Redesigning a three-helix minibinder against a Clostridium DUF4180 protein

The starting design is an 87-residue minibinder made of three helices. Its target is a DUF4180 domain-containing protein from Clostridium. Every structure and every verdict below is computed, not measured in a laboratory, so whether any of these designs really binds remains unknown.

Target sequence: MKYNVVEKLNKKYLEFNGASNEQIKSEQDSLDIISSCWESDVYNVLLHEEILSDDFFNLRTKLAGMILQKFINYRIKMVIVLNNEDRVNDRFREMMLESNKGKALGVFMDKSEAENWLLDIK

Starting design: DLFKKAKKLIVRFYKQAKKIPSKDFVKFLKDAKPELKELEKEIKEEIKKEKKKLSKKEKKYAEQILEMAENFFEDIEKFVKKKAKKR

Modelled complex:
């Protein structure tokens, strides 16, 4: 899976925007992101919604929870940028509002807001 | 350094595991495990050898890297086993 290294205020993150046409459809597919972090030595990741399957946004599949736990184990901080509000249902939206208060997973519509949350920029 | 070598080795194993045919998975795992075990031994010996030289933070970081490398290899094994069950 292709990624870009982005630097902002002397902090780095990996950006995954779907240029490779590959998606994260399973917990095993998230190993691509973990491998990219180890290759680049960068552990902040920004995921555009295009790389995430419908199953990820369906909490009944538990895919998002499994990937999040795996990233916590590998000390990876993740933020997701959504293209539109209709991508997620009300249950996922409730989870994202609570998750945005923490430090492990953020979900935002605005890329600049996602970057600031990811990199702890005020 | 040795931790950078470990990360590169495991990334290489993952990239290979993605590309190999399922018929070759048993041989792949058989060949990869001794390499990883030898690297793990080298990392543990280096940590022990430098015990008085390393700061408390450096020791904690080294142990975390080793733990993550071991976990990632286990994840690769799971990936390979699932791929082998698909036809």
């Amino acid at each position: 899976m292709k990624y870009n290294v982005v630097e902002k205020l002397n902090k780095k993150y990996l950006e995954f925007n779907g240029a490779s046409n590959e998606q994260i459809k399973s917990e095993q597919d998230s190993l691509d992101i973990i491998s990219s972090c180890w290759e680049s030595d960068v552990y902040n990741v920004l995921l555009h919604e295009e790389i995430l399957s419908d199953d990820f946004f369906n909490l009944r599949t538990k895919l998002a929870g499994m990937i999040l736990q795996k990233f916590i184990n590998y000390r990876i901080k993740m933020v997701i940028v959504l293209n539109n509000e209709d991508r997620v249902n009300d249950r996922f939206r409730e989870m994202m509002l609570e998750s945005n208060k923490g430090k492990a997973l953020g979900v935002f519509m605005d890329k600049s807001e996602a970057e600031n949350w990811l990199l702890d920029i005020k | 350094d040795l931790f950078k070598k470990a990360k590169k080795l495991i990334v290489r194993f993952y990239k290979q595991a993605k590309k190999i045919p399922s018929k070759d998975f048993v041989k792949f795992l058989k060949d990869a495990k001794p390499e990883l075990k030898e690297l793990e031994k080298e990392i543990k010996e280096e940590i022990k050898k430098e015990k008085k030289k390393l700061s408390k933070k450096e020791k904690k970081y080294a142990e975390q890297i080793l733990e993550m490398a071991e976990n990632f290899f286990e994840d690769i094994e799971k990936f390979v086993k699932k791929k082998a069950k698909k036809r």

The binder lays helices 1 and 3 against the target, and the target's Trp38 sits at the middle of the contact. From helix 1, the binder's Lys7 and Ile10 touch Trp38, and Lys7 also forms a salt bridge with Asp41. Tyr14 lies against Leu31, Asp32 and Ser35 and hydrogen-bonds to Asp32, while Lys15 and Lys18 form salt bridges with Glu39 and Asp32. From helix 3, the binder's Phe72 covers Leu31, Ile34, Ser35, Trp38 and Tyr74. Near it, Asp75 pairs with the target's Lys70, and Phe79 and Lys82 reach Gln28. This design is the first current lead.

Does the shape of a greasy side chain matter beside Trp38? The first candidate carries one mutation, Met68→Leu, in helix 3. Met68 rests against the target's Trp38 and Tyr74.

Result: the modelled interaction stays about as strong as before, and the current lead is kept. Leu68 touches the same two aromatic residues, and the binder's Val11 picks up contact with Glu39. Both side chains are nonpolar and similar in size, which probably explains the tie.

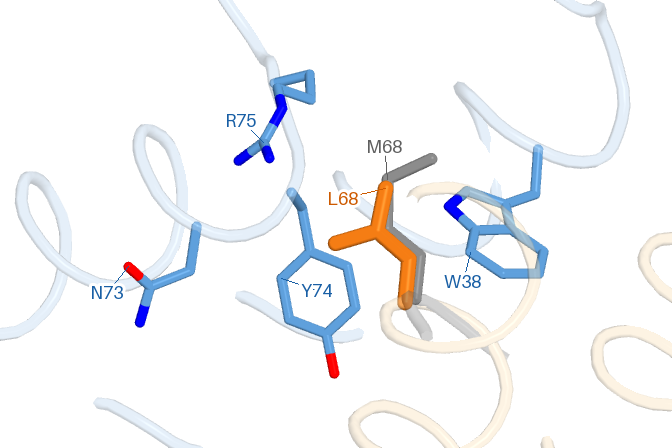
Close-up of Met68→Leu with the target's Trp38, Asn73, Tyr74 and Arg75; the old side chain is gray, the new one orange and the target blue. The close-ups each come from a single predicted structure, whose polar contacts are dashed; only those that persist from model to model count as bonds in the text.

Does position 72 need an aromatic ring? The next candidate is Phe72→Leu, replacing the helix 3 residue that touches Leu31, Ile34, Ser35, Trp38 and Tyr74.

Result: the calculation sees no real difference, so the starting design still leads. Leu72 gives up Leu31 and Ser35 but keeps Ile34, Trp38, Tyr74 and the backbone hydrogen bond to Tyr74. The contact between the binder's Gln64 and Arg75 also goes. Leucine is still greasy enough, it seems, to cover much of the same surface.

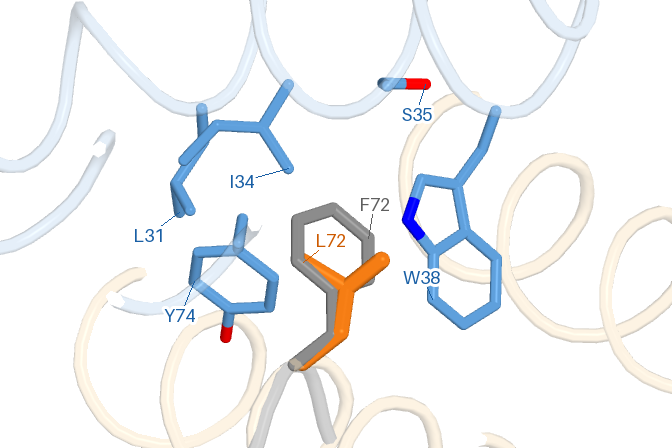
Close-up of Phe72→Leu with the target's Leu31, Ile34, Ser35, Trp38 and Tyr74.

What if three helix 3 positions change together? This candidate combines Met68→Leu, Ala69→Gly and Lys82→Asp. Ala69 sits against the target's Trp38, and Lys82 hydrogen-bonds to Gln28.

Result: again the prediction is level with the current lead, which stays in place. Leu68 holds Trp38 and Tyr74, but Gly69 makes only slight contact with Trp38, and Asp82 only grazes Gln28. Small gains and losses could be canceling out, and the combination cannot separate them.

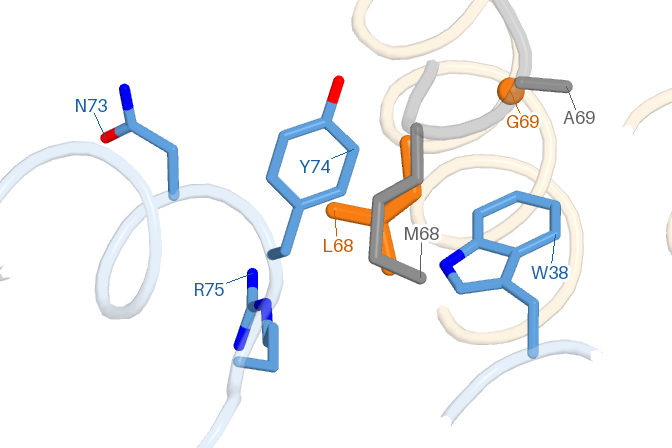
Close-up of Met68→Leu and Ala69→Gly with the target's Trp38, Asn73, Tyr74 and Arg75.

Can a negative charge replace a neutral amide beside Tyr74? The candidate carries Lys53→Gly, Met68→Leu and Asn71→Asp. Lys53 is in a loop with no steady target contact, Met68 touches Trp38 and Tyr74, and Asn71 makes a backbone hydrogen bond to Tyr74.

Result: the modelled interaction gets stronger, and all three mutations enter the current lead. Asp71 keeps the backbone hydrogen bond and adds side-chain contact with Tyr74. Leu68 made little difference alone, so Gly53, Asp71 or the combination may matter, but no candidate isolates them.

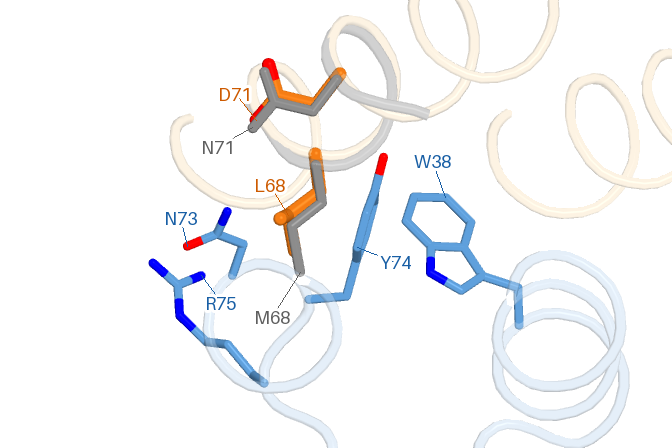
Close-up of Met68→Leu and Asn71→Asp with the target's Trp38, Asn73, Tyr74 and Arg75.

How much bulk can helix 3 shed? On the new lead, this candidate makes Phe72→Leu, Glu77→Ala and Phe79→Ala. Phe72 has its broad contact around Trp38, Glu77 has no steady contact, and Phe79 lies on the target's Gln28.

Result: this set is expected to hurt, so none of it is kept. Leu72 loses Leu31 and Ser35, Ala79 still touches Gln28, and the binder's Lys82 lets go of Gln28 entirely. Less nonpolar surface is a likely factor, though the blame cannot be assigned to one mutation.

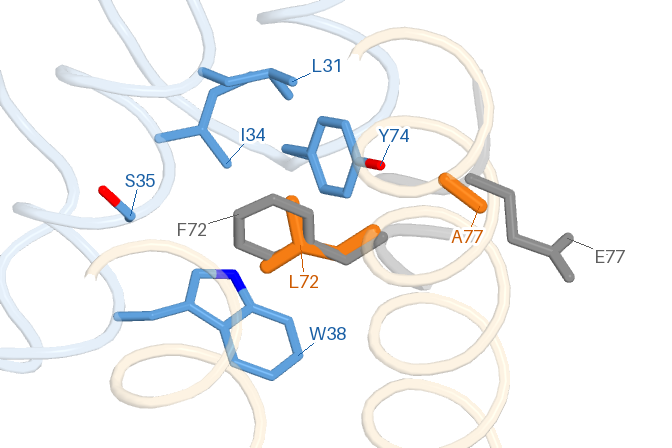
Close-up of Phe72→Leu and Glu77→Ala with the target's Leu31, Ile34, Ser35, Trp38 and Tyr74.

Would a branched aliphatic residue suit position 72? The candidate is Phe72→Ile alone, against the same lead and the same five-residue contact.

Result: the calculation disfavors it, and Phe72 remains. Ile72 touches only Leu31 and Tyr74, and the backbone hydrogen bond to Tyr74 is gone. Elsewhere, Ala69 loses Trp38 and Lys82 loses Gln28. Isoleucine is smaller than phenylalanine and, unlike leucine in the earlier models, fails to hold Trp38, which probably costs it.

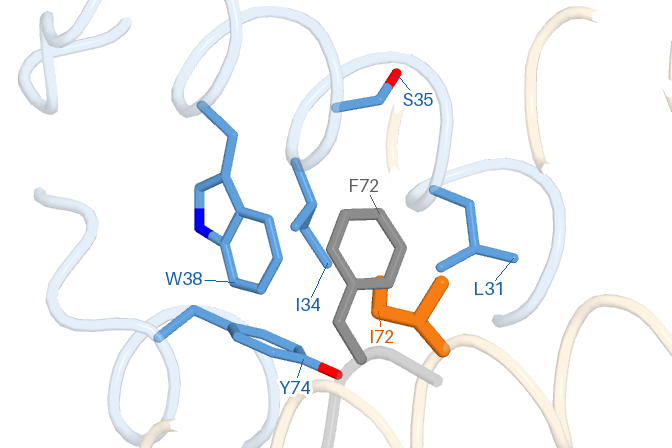
Close-up of Phe72→Ile with the target's Leu31, Ile34, Ser35, Trp38 and Tyr74.

Should the residue facing Arg75 be polar? The candidate is Gln64→Met in helix 3, where Gln64 has only marginal contact with the target's Arg75.

Result: the prediction improves, and Met64 joins the current lead. Met64 now lies firmly against Arg75, and the binder's Asp71 gains a hydrogen bond to Asn73. Methionine's long nonpolar chain may find a partner in the carbon-rich part of the arginine side chain.

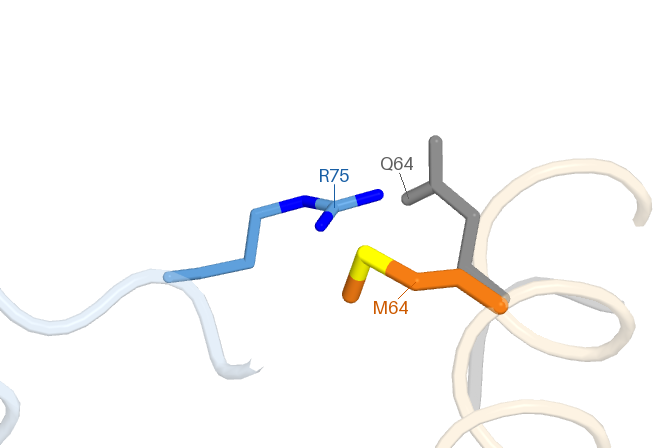
Close-up of Gln64→Met with the target's Arg75.

Does leucine at 72 fare the same on this changed background? The candidate repeats Phe72→Leu. In this lead, Phe72 touches Leu31, Ile34, Ser35 and Tyr74.

Result: this time the modelled interaction gets weaker, and the lead keeps Phe72. Leu72 contacts Ile34, Trp38 and Tyr74, but Ile10 loses Trp38, Met64 loses Arg75 and Asp71 loses its hydrogen bond to Asn73. The smaller side chain may support its neighbors less well here, though that is only an inference.

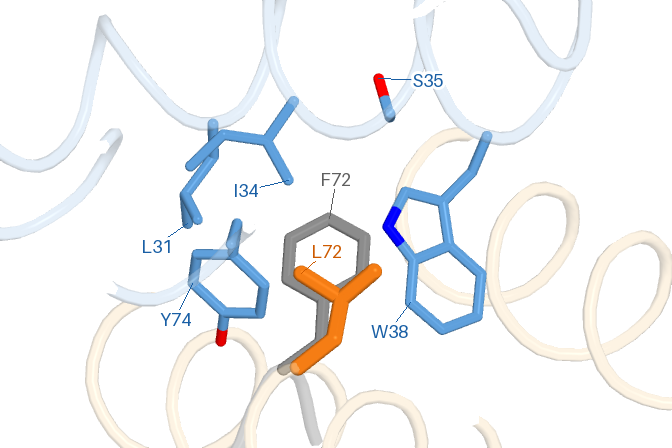
Close-up of Phe72→Leu on the updated lead with the target's Leu31, Ile34, Ser35, Trp38 and Tyr74.

What does reversing the charge near Gln28 do? The candidate is Lys82→Asp by itself. Lys82, toward the end of helix 3, touches the target's Gln28 and hydrogen-bonds to it.

Result: the calculation favors the mutation, and Asp82 is carried forward. Yet Asp82 makes the same kinds of contact with Gln28 as lysine did, so the contacts do not explain the gain.

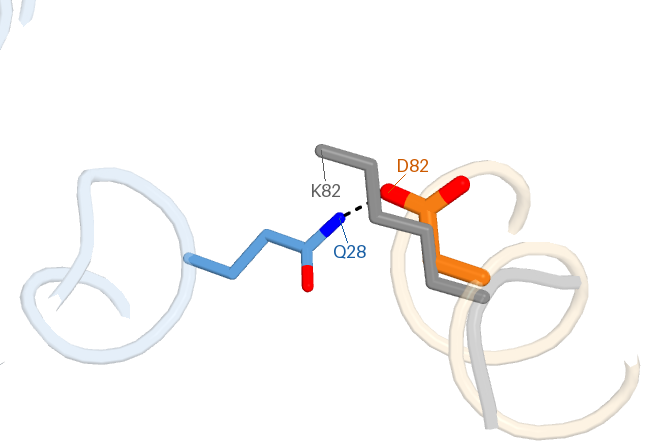
Close-up of Lys82→Asp with the target's Gln28.

Can the small residue under Trp38 become smaller still? The candidate is Ala69→Gly, tested alone. Ala69 has only light contact with the target's Trp38 in this lead.

Result: it is expected to hurt, so alanine stays. Gly69 has the same light contact, which leaves the loss unexplained at the interface itself. Glycine is generally less comfortable in a helix than alanine, and that may contribute.

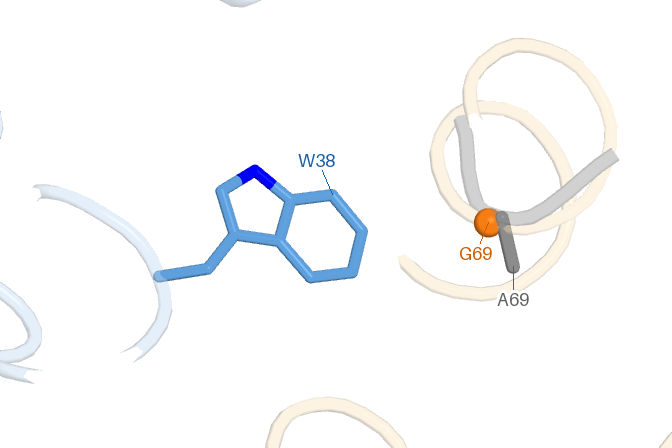
Close-up of Ala69→Gly with the target's Trp38.

Can the bulk around Trp38 be rearranged? This candidate combines Leu68→Ala, Ala69→Trp and Phe72→Ile. Leu68 touches Trp38 and Tyr74, Ala69 lightly meets Trp38, and Phe72 makes its full five-residue contact.

Result: the modelled interaction gets far weaker, and the lead is unchanged. The model no longer places the binder with any confidence, so there are no new contacts to interpret. Ile72 alone was unfavorable on an earlier lead, but the much larger drop cannot be pinned on any one of the three.

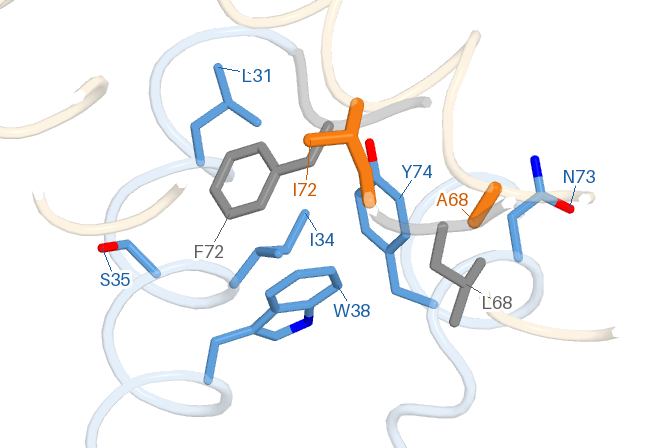
Close-up of Leu68→Ala and Phe72→Ile with the target's Leu31, Ile34, Ser35, Trp38, Asn73 and Tyr74.

Do a larger ring, a new charge and a greasy swap work together? The candidate carries Tyr14→Trp, Leu68→Glu and Asp71→Ile. Tyr14 touches Leu31, Asp32 and Ser35 and hydrogen-bonds to both the side chain and backbone of Asp32. Leu68 meets Trp38 and Tyr74, while Asp71 hydrogen-bonds to Asn73 and, through its backbone, to Tyr74.

Result: the calculation disfavors the set, and none of it is adopted. Trp14 loses the hydrogen bond to Asp32's backbone, and Ile71 loses both of its hydrogen bonds. Glu68 gains a salt bridge with Arg75. Lost polar contacts may outweigh that new pairing, but the three effects remain tangled.

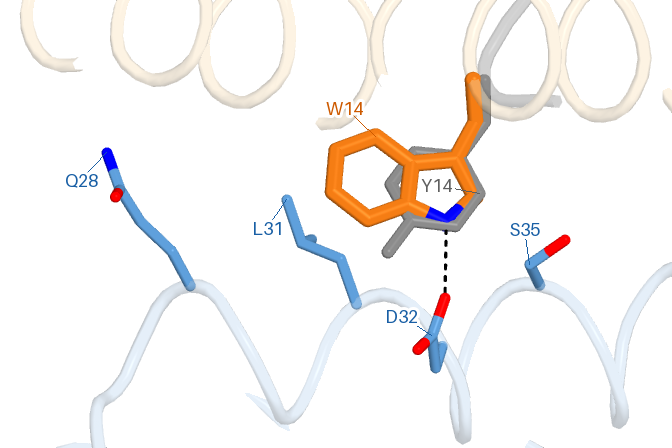
Close-up of Tyr14→Trp with the target's Gln28, Leu31, Asp32 and Ser35.

Does the aromatic ring at position 79 matter on its own? The candidate is Phe79→Ala. Phe79 lightly contacts the target's Gln28 and Leu31.

Result: the predicted interaction weakens, so Phe79 stays. Ala79 sits against Gln28 but no longer meets Leu31, and the binder's Phe72 loses Trp38. The loss of a large nonpolar side chain is a plausible cause.

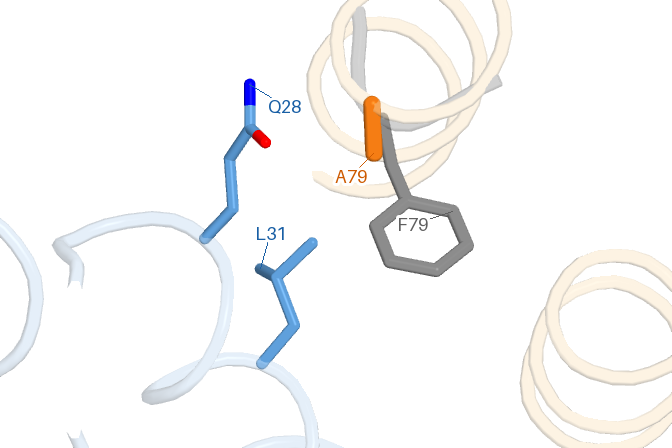
Close-up of Phe79→Ala with the target's Gln28 and Leu31.

Do charges away from the interface matter? The candidate combines Lys5→Glu, Lys48→Glu and Phe72→Leu. Neither lysine has a steady target contact, while Phe72 touches Leu31, Ile34, Ser35, Trp38 and Tyr74.

Result: a large drop is predicted, and the lead stands. Glu5 and Glu48 still touch nothing steadily, and Leu72 gives up Leu31 and Ser35. Leu72 was unfavorable alone on an earlier lead, but the contacts do not show why this fall is so large.

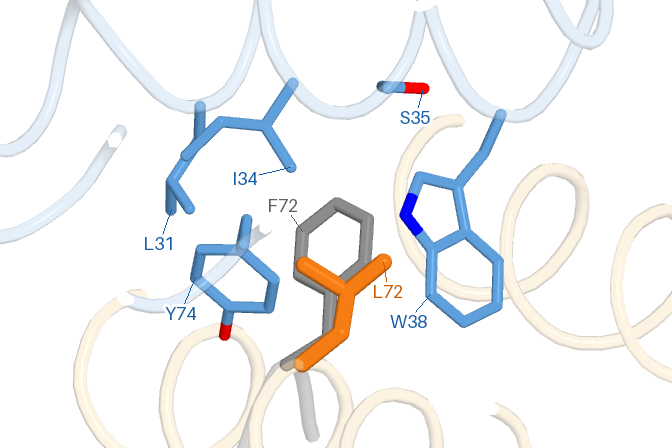
Close-up of Phe72→Leu, from the candidate with Lys5→Glu and Lys48→Glu, with the target's Leu31, Ile34, Ser35, Trp38 and Tyr74.

Can a smaller polar ring replace Tyr14? The candidate is Tyr14→His, at the helix 1 residue that touches Leu31, Asp32 and Ser35 and makes two kinds of hydrogen bond to Asp32.

Result: the mutation is expected to hurt, and tyrosine is retained. His14 touches the same three residues but hydrogen-bonds to Ser35 instead of Asp32, and Phe72 loses Trp38. Losing the Asp32 hydrogen bonds is the likeliest reason.

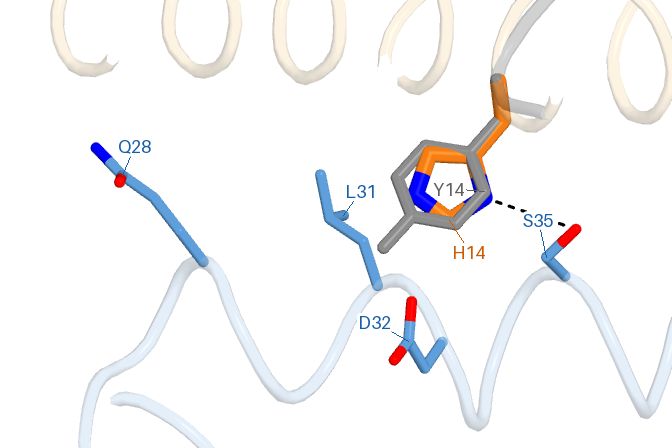
Close-up of Tyr14→His with the target's Gln28, Leu31, Asp32 and Ser35.

Is there room for a longer side chain at position 69? The candidate is Ala69→Met, where alanine makes only light contact with the target's Trp38.

Result: the modelled interaction gets stronger, and Met69 enters the lead. Met69 rests fully against Trp38, although Asp71 loses its side-chain contact with Tyr74. More nonpolar surface against a large aromatic residue probably accounts for the gain.

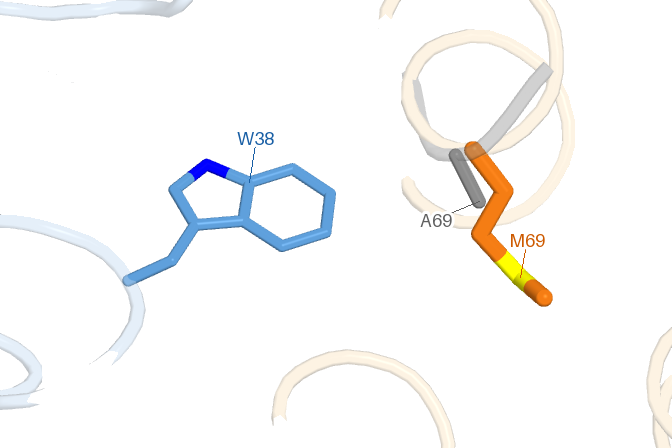
Close-up of Ala69→Met with the target's Trp38.

That last lead is the best design overall, and its predicted interaction is far stronger than the starting design's. It carries Lys53→Gly, Gln64→Met, Met68→Leu, Ala69→Met, Asn71→Asp and Lys82→Asp.

Final design: DLFKKAKKLIVRFYKQAKKIPSKDFVKFLKDAKPELKELEKEIKEEIKKEKKGLSKKEKKYAEMILELMEDFFEDIEKFVKDKAKKR

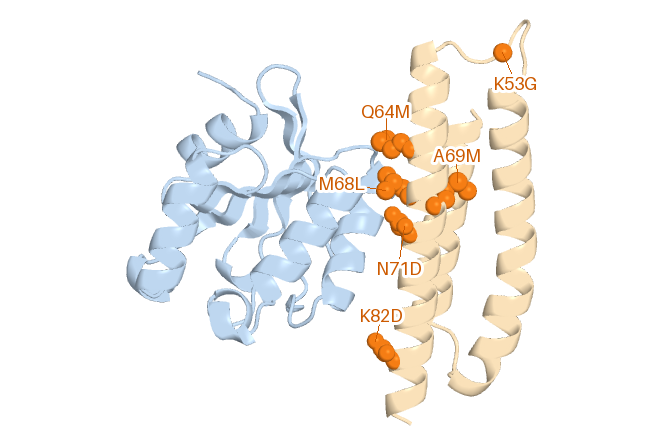
The whole final complex, with the target in pale blue, the binder in pale orange and the side chains that differ from the start as orange spheres.

What this target wants, according to the predictions, is a nonpolar surface around Trp38 framed by well-placed polar contacts. At position 72, phenylalanine is the safest choice: leucine ties once and loses later, and isoleucine loses. Position 69 favors methionine over alanine and alanine over glycine, while tryptophan appears only in a failed combination and is not settled. Position 68 accepts methionine or leucine about equally. Position 64 favors methionine against the target's Arg75.

On helix 1, Tyr14 is favored for combining an aromatic ring with hydrogen bonds to Asp32; histidine loses alone, and tryptophan loses only in company. Lys7, Lys15 and Lys18 match the target's acidic Asp41, Glu39 and Asp32, and Asp75 matches its Lys70. Those pairings make chemical sense but were never tested by mutation.

Toward the end of helix 3, the predictions favor keeping Phe79 over alanine and choosing aspartate over lysine at 82, though the reason for the latter is unclear. Aspartate at 71 belongs to a successful combination, so its own share is uncertain. The predictions advise against trimming the large side chain at 72 or 79, and against reshaping several contacts around Trp38 at once.